The target is a DUF2513 domain-containing protein from Vibrionaceae.

Target sequence: MQIDLEYMAKLCSVFLESDTAMVGLKEFDLAGIEVGSPILNDSFLFHVQLMLDSCLISDINGDNSGLATIGILLNGDGSYRSQNKKFRLTQKGHDFSKSLTNKEILNKLATELKDAPFKLIFDGGQKLLEHYVKKKLDQLLAVE

Starting binder: SRIRRRAKRMLEEMKGEDDIAGVIIIIEMLIKGLVELIEETKDPEYRRELEEAKDMLESAYNYYKEKKRERRRARN

Backbone model:
Amino acid sequence: MQIDLEYMAKLCSVFLESDTAMVGLKEFDLAGIEVGSPILNDSFLFHVQLMLDSCLISDINGDNSGLATIGILLNGDGSYRSQNKKFRLTQKGHDFSKSLTNKEILNKLATELKDAPFKLIFDGGQKLLEHYVKKKLDQLLAVE
Amino acid sequence: SRIRRRAKRMLEEMKGEDDIAGVIIIIEMLIKGLVELIEETKDPEYRRELEEAKDMLESAYNYYKEKKRERRRARN
């Protein structure tokens, strides 16, 4: 399964739109993102595992070691149990999520870097956001 | 001041954006850029102009933060 950046942006928006410091799995279903029951949705599983592996999400203490961190315990029959744990964006997760809120950047990443390793997608998003803001700041400060 | 007028024009152009979350992020980053520049600026006149633009952007930031909360509540 390949990275879906529009799907990633939806996952990130759940954290950004929350009034709370942390979220649980229920917040994703409430936002219209299928978590799945009794078996995890494959796209959800793939992308949250990617976010854990990439250090984009963690528990309050910064633990990103696996699905149990976000309250997912896999059973032997392919189903899962939820422990109602809360988890958050890390600083890296916030930085990435900010780049995806700009639809020009999201579209550029999704078309030009869709098959790239996540590190390049992350770095590309940061560079594009910095460039966009610098351009706006220069316009504000320009002597004409 | 010319910086304040440019800030106002920039904010007027942002009113046409559908993506409130994106607008909030850009305004926040512009404020951070202005804070750094204000700290380095010794000319009192230029510093005052930068501070006026920053205050305007901070008001817009708060406006869009509240607007985002209202839109989220309307969906629920």

All the structures and binding outcomes described here are computed predictions, not measurements.

The first mutant is Met29→Val, which on its own is predicted to bind far less tightly than the incumbent, our starting design. Met29, on the binder's second helix, packs against the target's Leu129 and Val133. With valine there, the complex can no longer be modelled with confidence. Valine is also hydrophobic, but it is short and branches next to the backbone, so it probably cannot reach this patch.

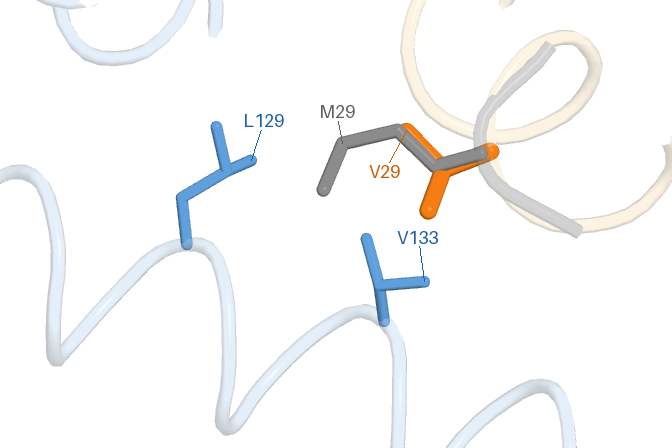
Met29→Val beside the target's Leu129 and Val133, with the old side chain gray, the new one orange and target residues blue. These views use one predicted model apiece and draw its polar contacts as dashes; only those that persist from model to model count as bonds in the text.

With Leu57→Met, predicted affinity is neither gained nor lost. Leu57, on the third helix, only grazes the target's Leu140, and methionine makes no lasting contact. Elsewhere, the binder's Leu37 picks up the target's Leu137, while its Lys68 stops packing on the target's Glu17. A conservative swap this peripheral seems to matter little, and we keep the incumbent.

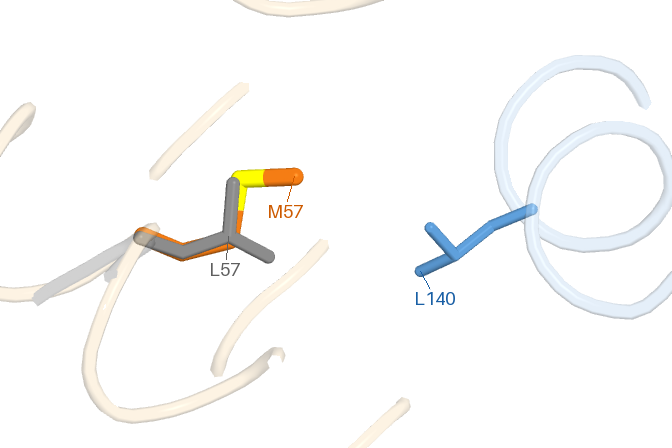
Leu57→Met with the target's Leu140.

The mutant combining Arg6→Met and Arg72→Tyr is expected to bind far less tightly than the incumbent. Arg6, on the first helix, hydrogen-bonds to the backbone of the target's Leu140 and packs on that residue and Ala142. Arg72, on the third, bonds to the backbone of the target's Glu17 and forms a salt bridge with the target's Asp19. Methionine cannot donate that hydrogen bond, and tyrosine has no charge for the bridge. No reliable complex emerges, though we cannot divide the blame between the swaps.

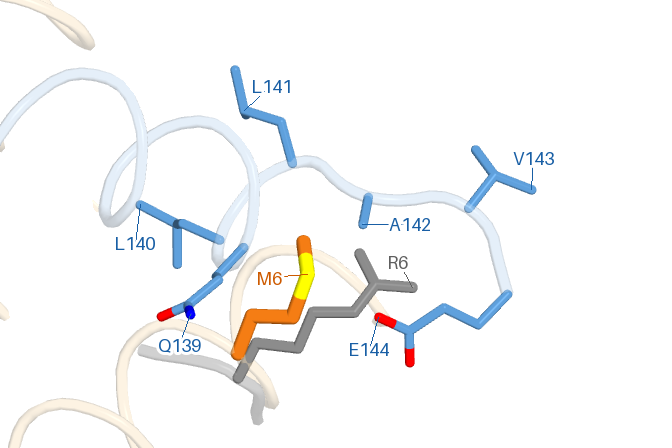
Arg6→Met, overlaid on the earlier design's pose, with the target's Gln139 through Glu144.

With Met29→Leu in place, the binder appears to underperform the incumbent in the prediction. Leucine still packs on the target's Leu129 and Val133, so the contacts alone do not explain the drop. Perhaps its shorter, forked side chain fills the space less well than methionine, though it fares better than valine.

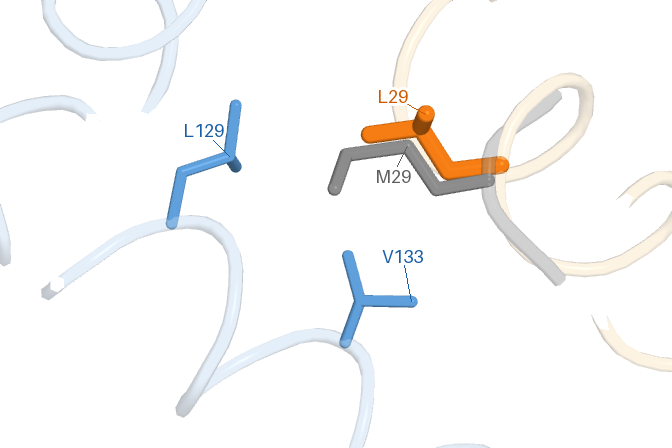
Met29→Leu against the target's Leu129 and Val133.

Relative to the incumbent, Leu30→Tyr greatly weakens the modelled association. Leu30, on the second helix, lies against the target's Lys136 and Leu137, and the mutant has no convincing placement on the target. I suspect that a rigid ring tipped with a hydroxyl is too bulky or too polar for a space that suits leucine.

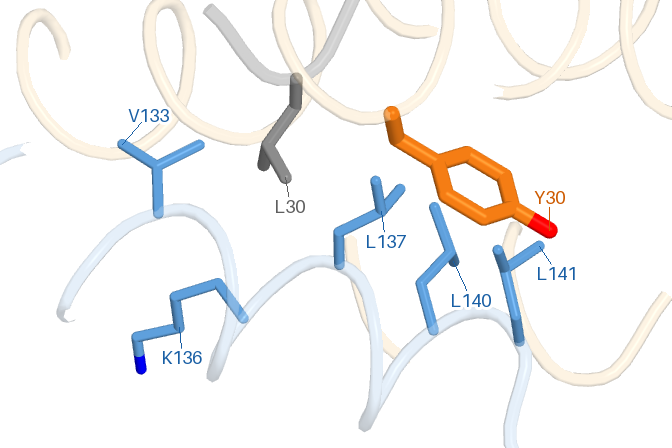
Leu30→Tyr, overlaid on the earlier pose, with the target's Val133, Lys136, Leu137, Leu140 and Leu141.

Taken alone, the Lys68→Pro mutant is predicted to bind less tightly than the incumbent. Lys68 reaches from the third helix to hydrogen-bond with the backbone of the target's Leu16 and pack on its Glu17. Proline keeps neither interaction. It also lacks the backbone NH that a helix needs, so local distortion could add to the cost.

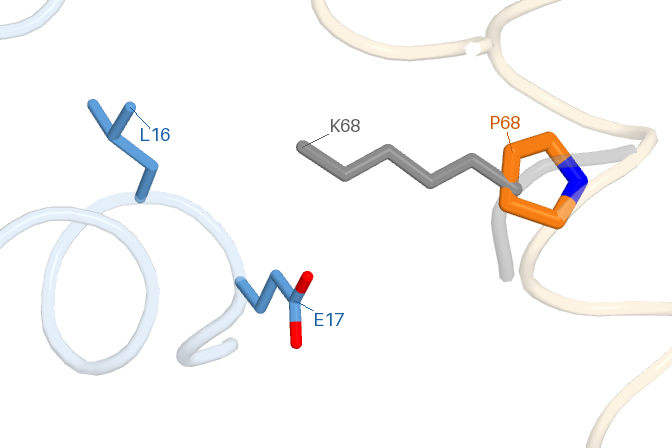
Lys68→Pro near the target's Leu16 and Glu17.

As a result of Arg2→Lys, Arg6→Val and Ala21→Thr together, a great deal of predicted affinity is lost. The binder's Arg2 has no stable contact, and its Ala21 only brushes the target's Thr101, whereas Arg6 grips the end of the target's last helix. The mutant does not dock with any confidence. Losing Arg6 is the obvious suspect, but this combination cannot establish that.

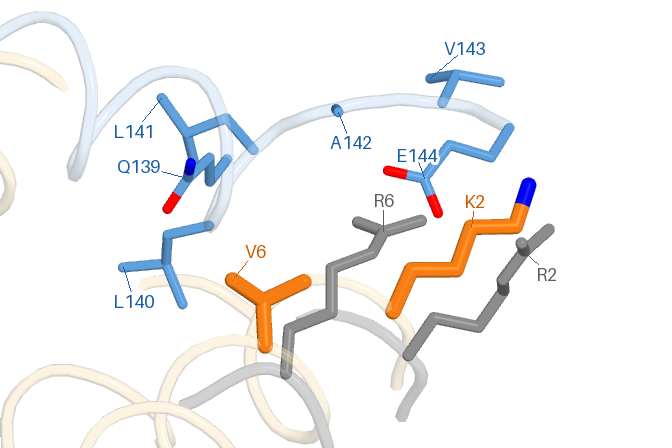
Arg6→Val and Arg2→Lys, overlaid on the earlier pose, with the target's Gln139 through Glu144.

The mutant carrying Met29→Leu, Leu37→Ala and Arg72→Lys is expected to bind much more weakly than the incumbent. No dependable pose is found. Leucine at 29 is already unfavorable alone. Alanine at 37, on the second helix, is probably too small to keep the packing on the target's Leu141. Lysine at 72 retains the charge but may not bridge the target's Glu17 backbone and Asp19 as arginine does. The deeper fall than with Met29→Leu alone suggests that at least one of these other swaps adds harm.

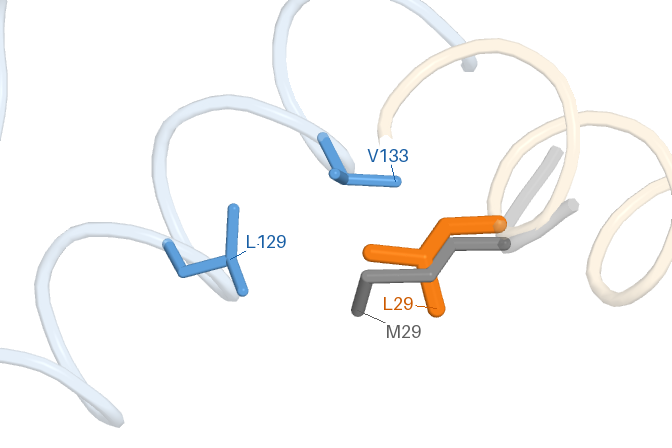
Met29→Leu, from the combined mutant, with the target's Leu129 and Val133.

With Leu50→Phe in place, the binder appears to fall far behind the incumbent, and the predicted complex becomes uncertain. Leu50, on the third helix, makes only glancing contact with the target's Leu141, which hardly accounts for so large an effect. The ring might crowd the binder's own helices, but that is conjecture.

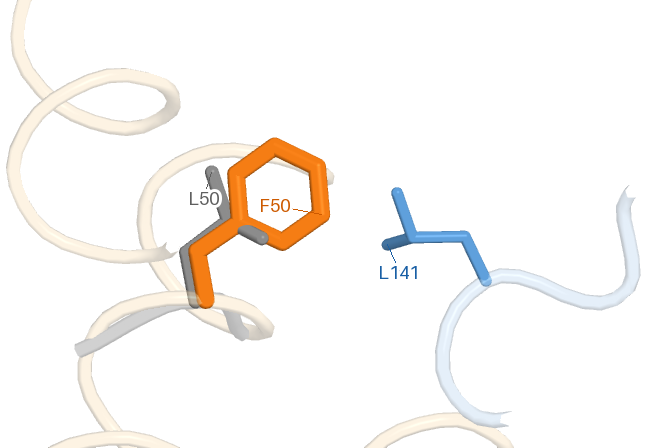
Leu50→Phe near the target's Leu141.

Relative to the incumbent, Asp19→Asn strengthens the modelled association. The binder's Asp19, in the loop before the second helix, merely skims the target's Thr101, Asn102 and Lys103. Asparagine makes a hydrogen bond to the Thr101 backbone. It is nearly the same size as aspartate, but its amide can donate to a carbonyl, which plausibly explains the gain. The binder's Arg72 also gains packing on the target's Ser18 and Asp19. This mutant becomes the incumbent.

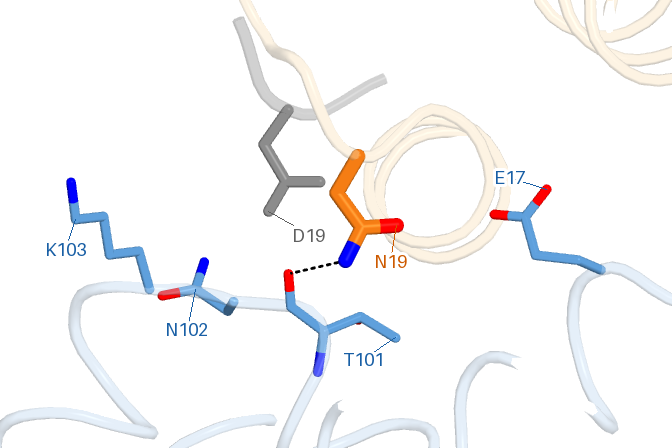
Asp19→Asn on the binder, with the target's Glu17, Thr101, Asn102 and Lys103.

Taken alone, the Arg6→Val mutant is predicted to bind far less tightly than the new incumbent. This swap is now isolated, and it is enough to leave the binder without a credible pose. Valine has no donor for the backbone of the target's Leu140, and little length to lay along Leu140 and Ala142. Arginine probably suits this spot because carbonyls at the end of a helix are exposed and welcome a positively charged donor.

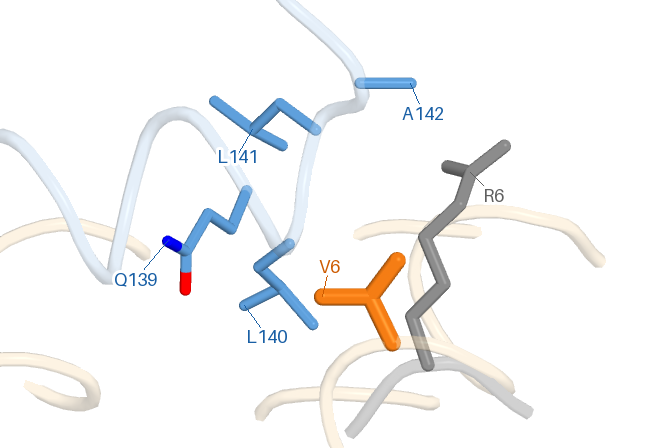
Arg6→Val, overlaid on the earlier pose, with the target's Gln139 through Ala142.

As a result of Ile26→Ala, predicted affinity drops sharply. Ile26, on the second helix, packs against the target's Tyr132, and with alanine the binder's placement is unresolved. Trimming the side chain to a methyl group presumably leaves a gap beside the aromatic ring.

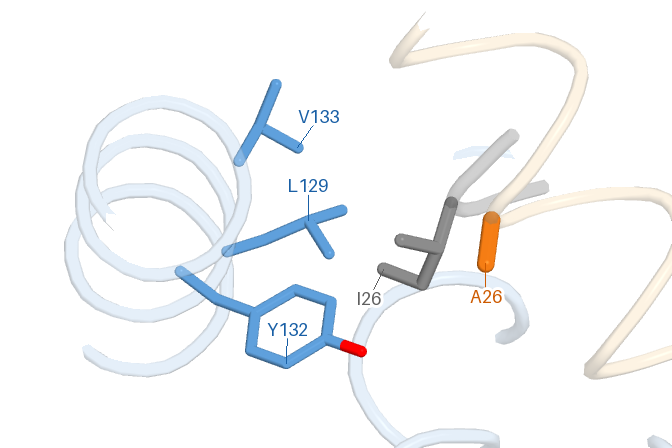
Ile26→Ala with the target's Leu129, Tyr132 and Val133.

The mutant with Ala7→Tyr and Arg75→Tyr is expected to bind far less well than the incumbent. Ala7, on the first helix, just reaches the target's Leu140, and Arg75, at the end of the third, forms a salt bridge with the target's Glu17. No trustworthy complex is obtained. A ring at 7 may crowd the interface and tyrosine at 75 gives up the charge pair, so either could be responsible.

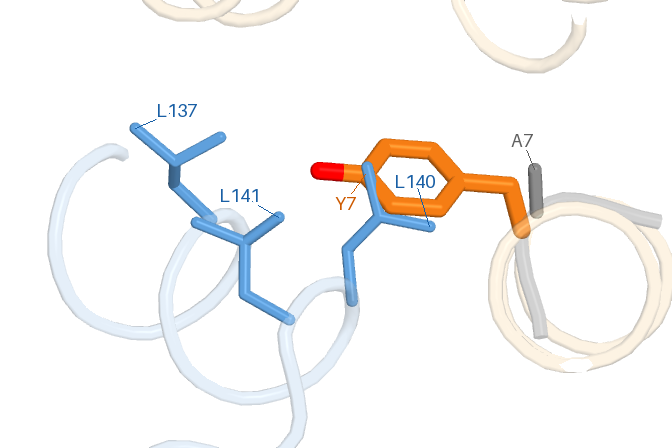
Ala7→Tyr, overlaid on the earlier pose, with the target's Leu137, Leu140 and Leu141.

With Ala21→Leu, Tyr64→His and Lys65→Arg in place, the binder appears to outbind the incumbent in the prediction. Ala21, early in the second helix, has no persistent contact in the incumbent, whereas leucine packs on the target's Leu16, Glu17 and Thr101. Positions 64 and 65, on the third helix, make no steady contact before or after. Leucine filling unused space is therefore the likeliest explanation, although it is not tested alone.

There are shifts elsewhere too. The binder's Arg6 adds a hydrogen bond to the backbone of the target's Gln139, its Lys68 loses the bond to Leu16, and its Arg72 stops packing on the target's Ser18 and Asp19. All three swaps go into the incumbent.

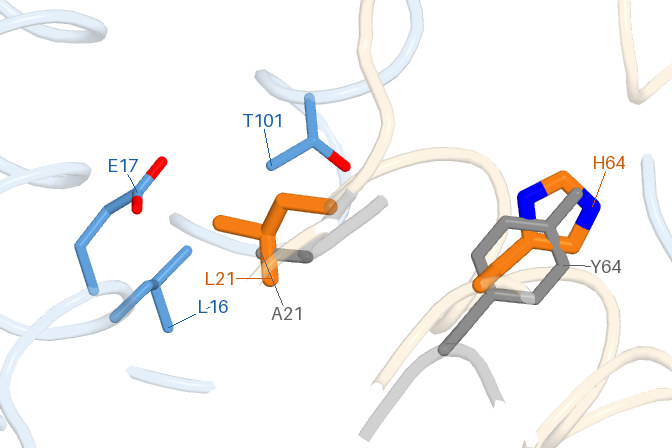
Ala21→Leu and Tyr64→His, with the target's Leu16, Glu17 and Thr101.

Relative to that incumbent, Arg6→Leu severely weakens the modelled association. Arg6 at this stage bonds to the backbone of both Gln139 and Leu140 on the target, while packing on Leu140 and Ala142. Leucine offers more hydrophobic surface than valine, yet it too yields no well-defined complex. Nonpolar packing alone seems unable to replace arginine's reach and hydrogen bonding.

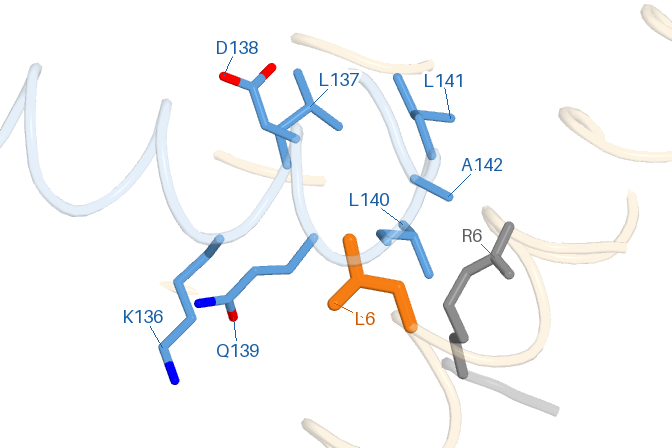
Arg6→Leu, overlaid on the earlier pose, with the target's Lys136 through Ala142.

Taken together, Arg6→Asp and Asn19→Glu are predicted to leave the binder much weaker than the incumbent. Both replace a hydrogen-bond donor with a carboxylate, at 6 facing the backbone of the target's Gln139 and Leu140, and at 19 facing that of Thr101. Carbonyl oxygens make poor partners for acids, and the mutant cannot be placed reliably. The separate cost of each swap is unknown.

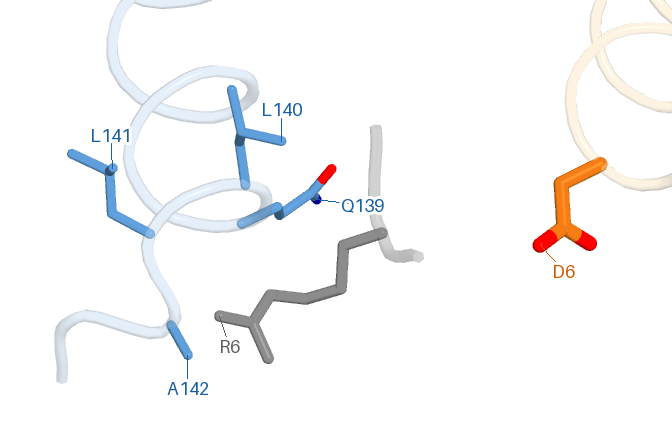
Arg6→Asp, overlaid on the earlier pose, with the target's Gln139 through Ala142.

As a result of Ile26→Leu and Met29→Phe, predicted affinity is gained. Leu26 keeps the contact with the target's Tyr132 and adds Lys136. Phe29 keeps the target's Leu129 and Val133 and extends to Lys98. Given how valine and leucine fare at 29, this patch seems to prefer a long or broad hydrophobic side chain, though neither swap can be credited separately.

Nearby, the binder's Leu21 gains the target's Ser13, and its Glu28 forms a salt bridge with the target's Lys98, although its Lys32 also sits close to that like charge. The binder's Arg6 loses its bond to Gln139, Met10 its packing on Lys136, and Leu30 a contact with Val133. Both swaps are carried forward.

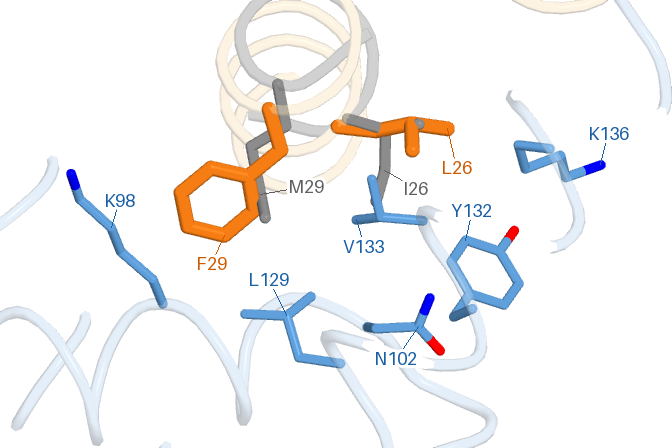
Ile26→Leu and Met29→Phe, with the target's Lys98, Asn102, Leu129, Tyr132, Val133 and Lys136.

The mutant combining Glu12→Ala, Ile25→Val and Tyr46→Arg is expected to bind far less tightly than the incumbent. Glu12, on the first helix, has no regular target contact. Ile25, on the second, packs on the target's Lys98 and Thr101, and Tyr46, on the third, lightly touches the target's Leu141. The prediction settles on no clear pose. Shortening residue 25 could loosen the packing, and a charge at 46 could be unwelcome beside a leucine, but the causes cannot be separated.

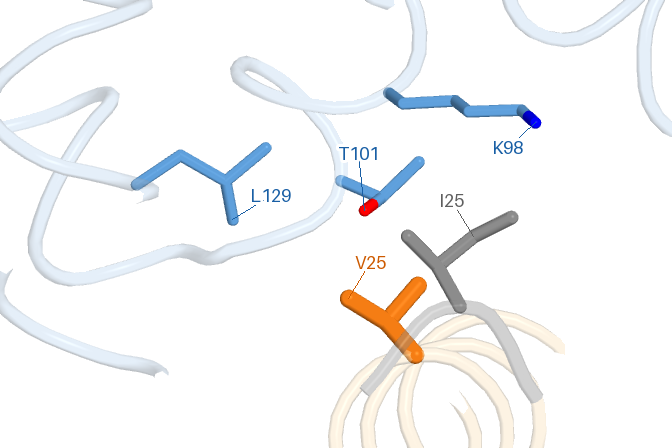
Ile25→Val, overlaid on the earlier pose, with the target's Lys98, Thr101 and Leu129.

The best design overall carries Asp19→Asn, Ala21→Leu, Ile26→Leu, Met29→Phe, Tyr64→His and Lys65→Arg. It is predicted to bind far better than the starting design, with a confidently modelled interface.

Final binder: SRIRRRAKRMLEEMKGEDNILGVIILIEFLIKGLVELIEETKDPEYRRELEEAKDMLESAYNYHREKKRERRRARN

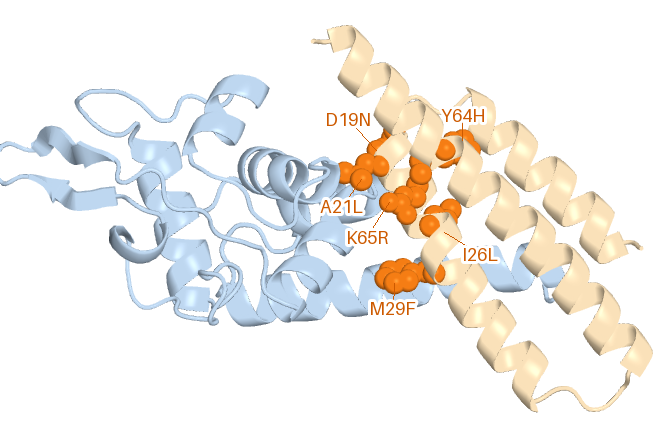
The whole final complex, with the target pale blue, the binder pale orange and the side chains that differ from the start shown as orange spheres.

For this target, the predictions favor a hydrophobic second helix laid against the target's surface from Leu129 to Leu141. On the binder, that means a substantial aliphatic residue at 26 against Tyr132, phenylalanine at 29 (tested alongside Leu26) over Leu129 and Val133, and leucines at 30, 34 and 37 along Lys136, Leu137, Leu140 and Leu141. The binder's Ile3 and Met10 also cover the target's Leu140, while its Leu21 and Ile25 extend the packing toward the target's Leu16, Lys98 and Thr101.

Around that core, the predictions favor donors aimed at the target's backbone: arginine at binder position 6 for Leu140, asparagine at 19 for Thr101, and Lys68 and Arg72 for Leu16 and Glu17, with the Lys68 bond present again in the final model. Salt bridges join the binder's Glu28 to the target's Lys98 and its Arg75 to the target's Glu17.

The predictions argue against replacing Arg6 with a hydrophobic residue, putting acids at the donor positions, shrinking 26, or using valine or leucine at 29. They also disfavor proline at 68, tyrosine at 30 and phenylalanine at 50, so added bulk appears useful only where there is room for it.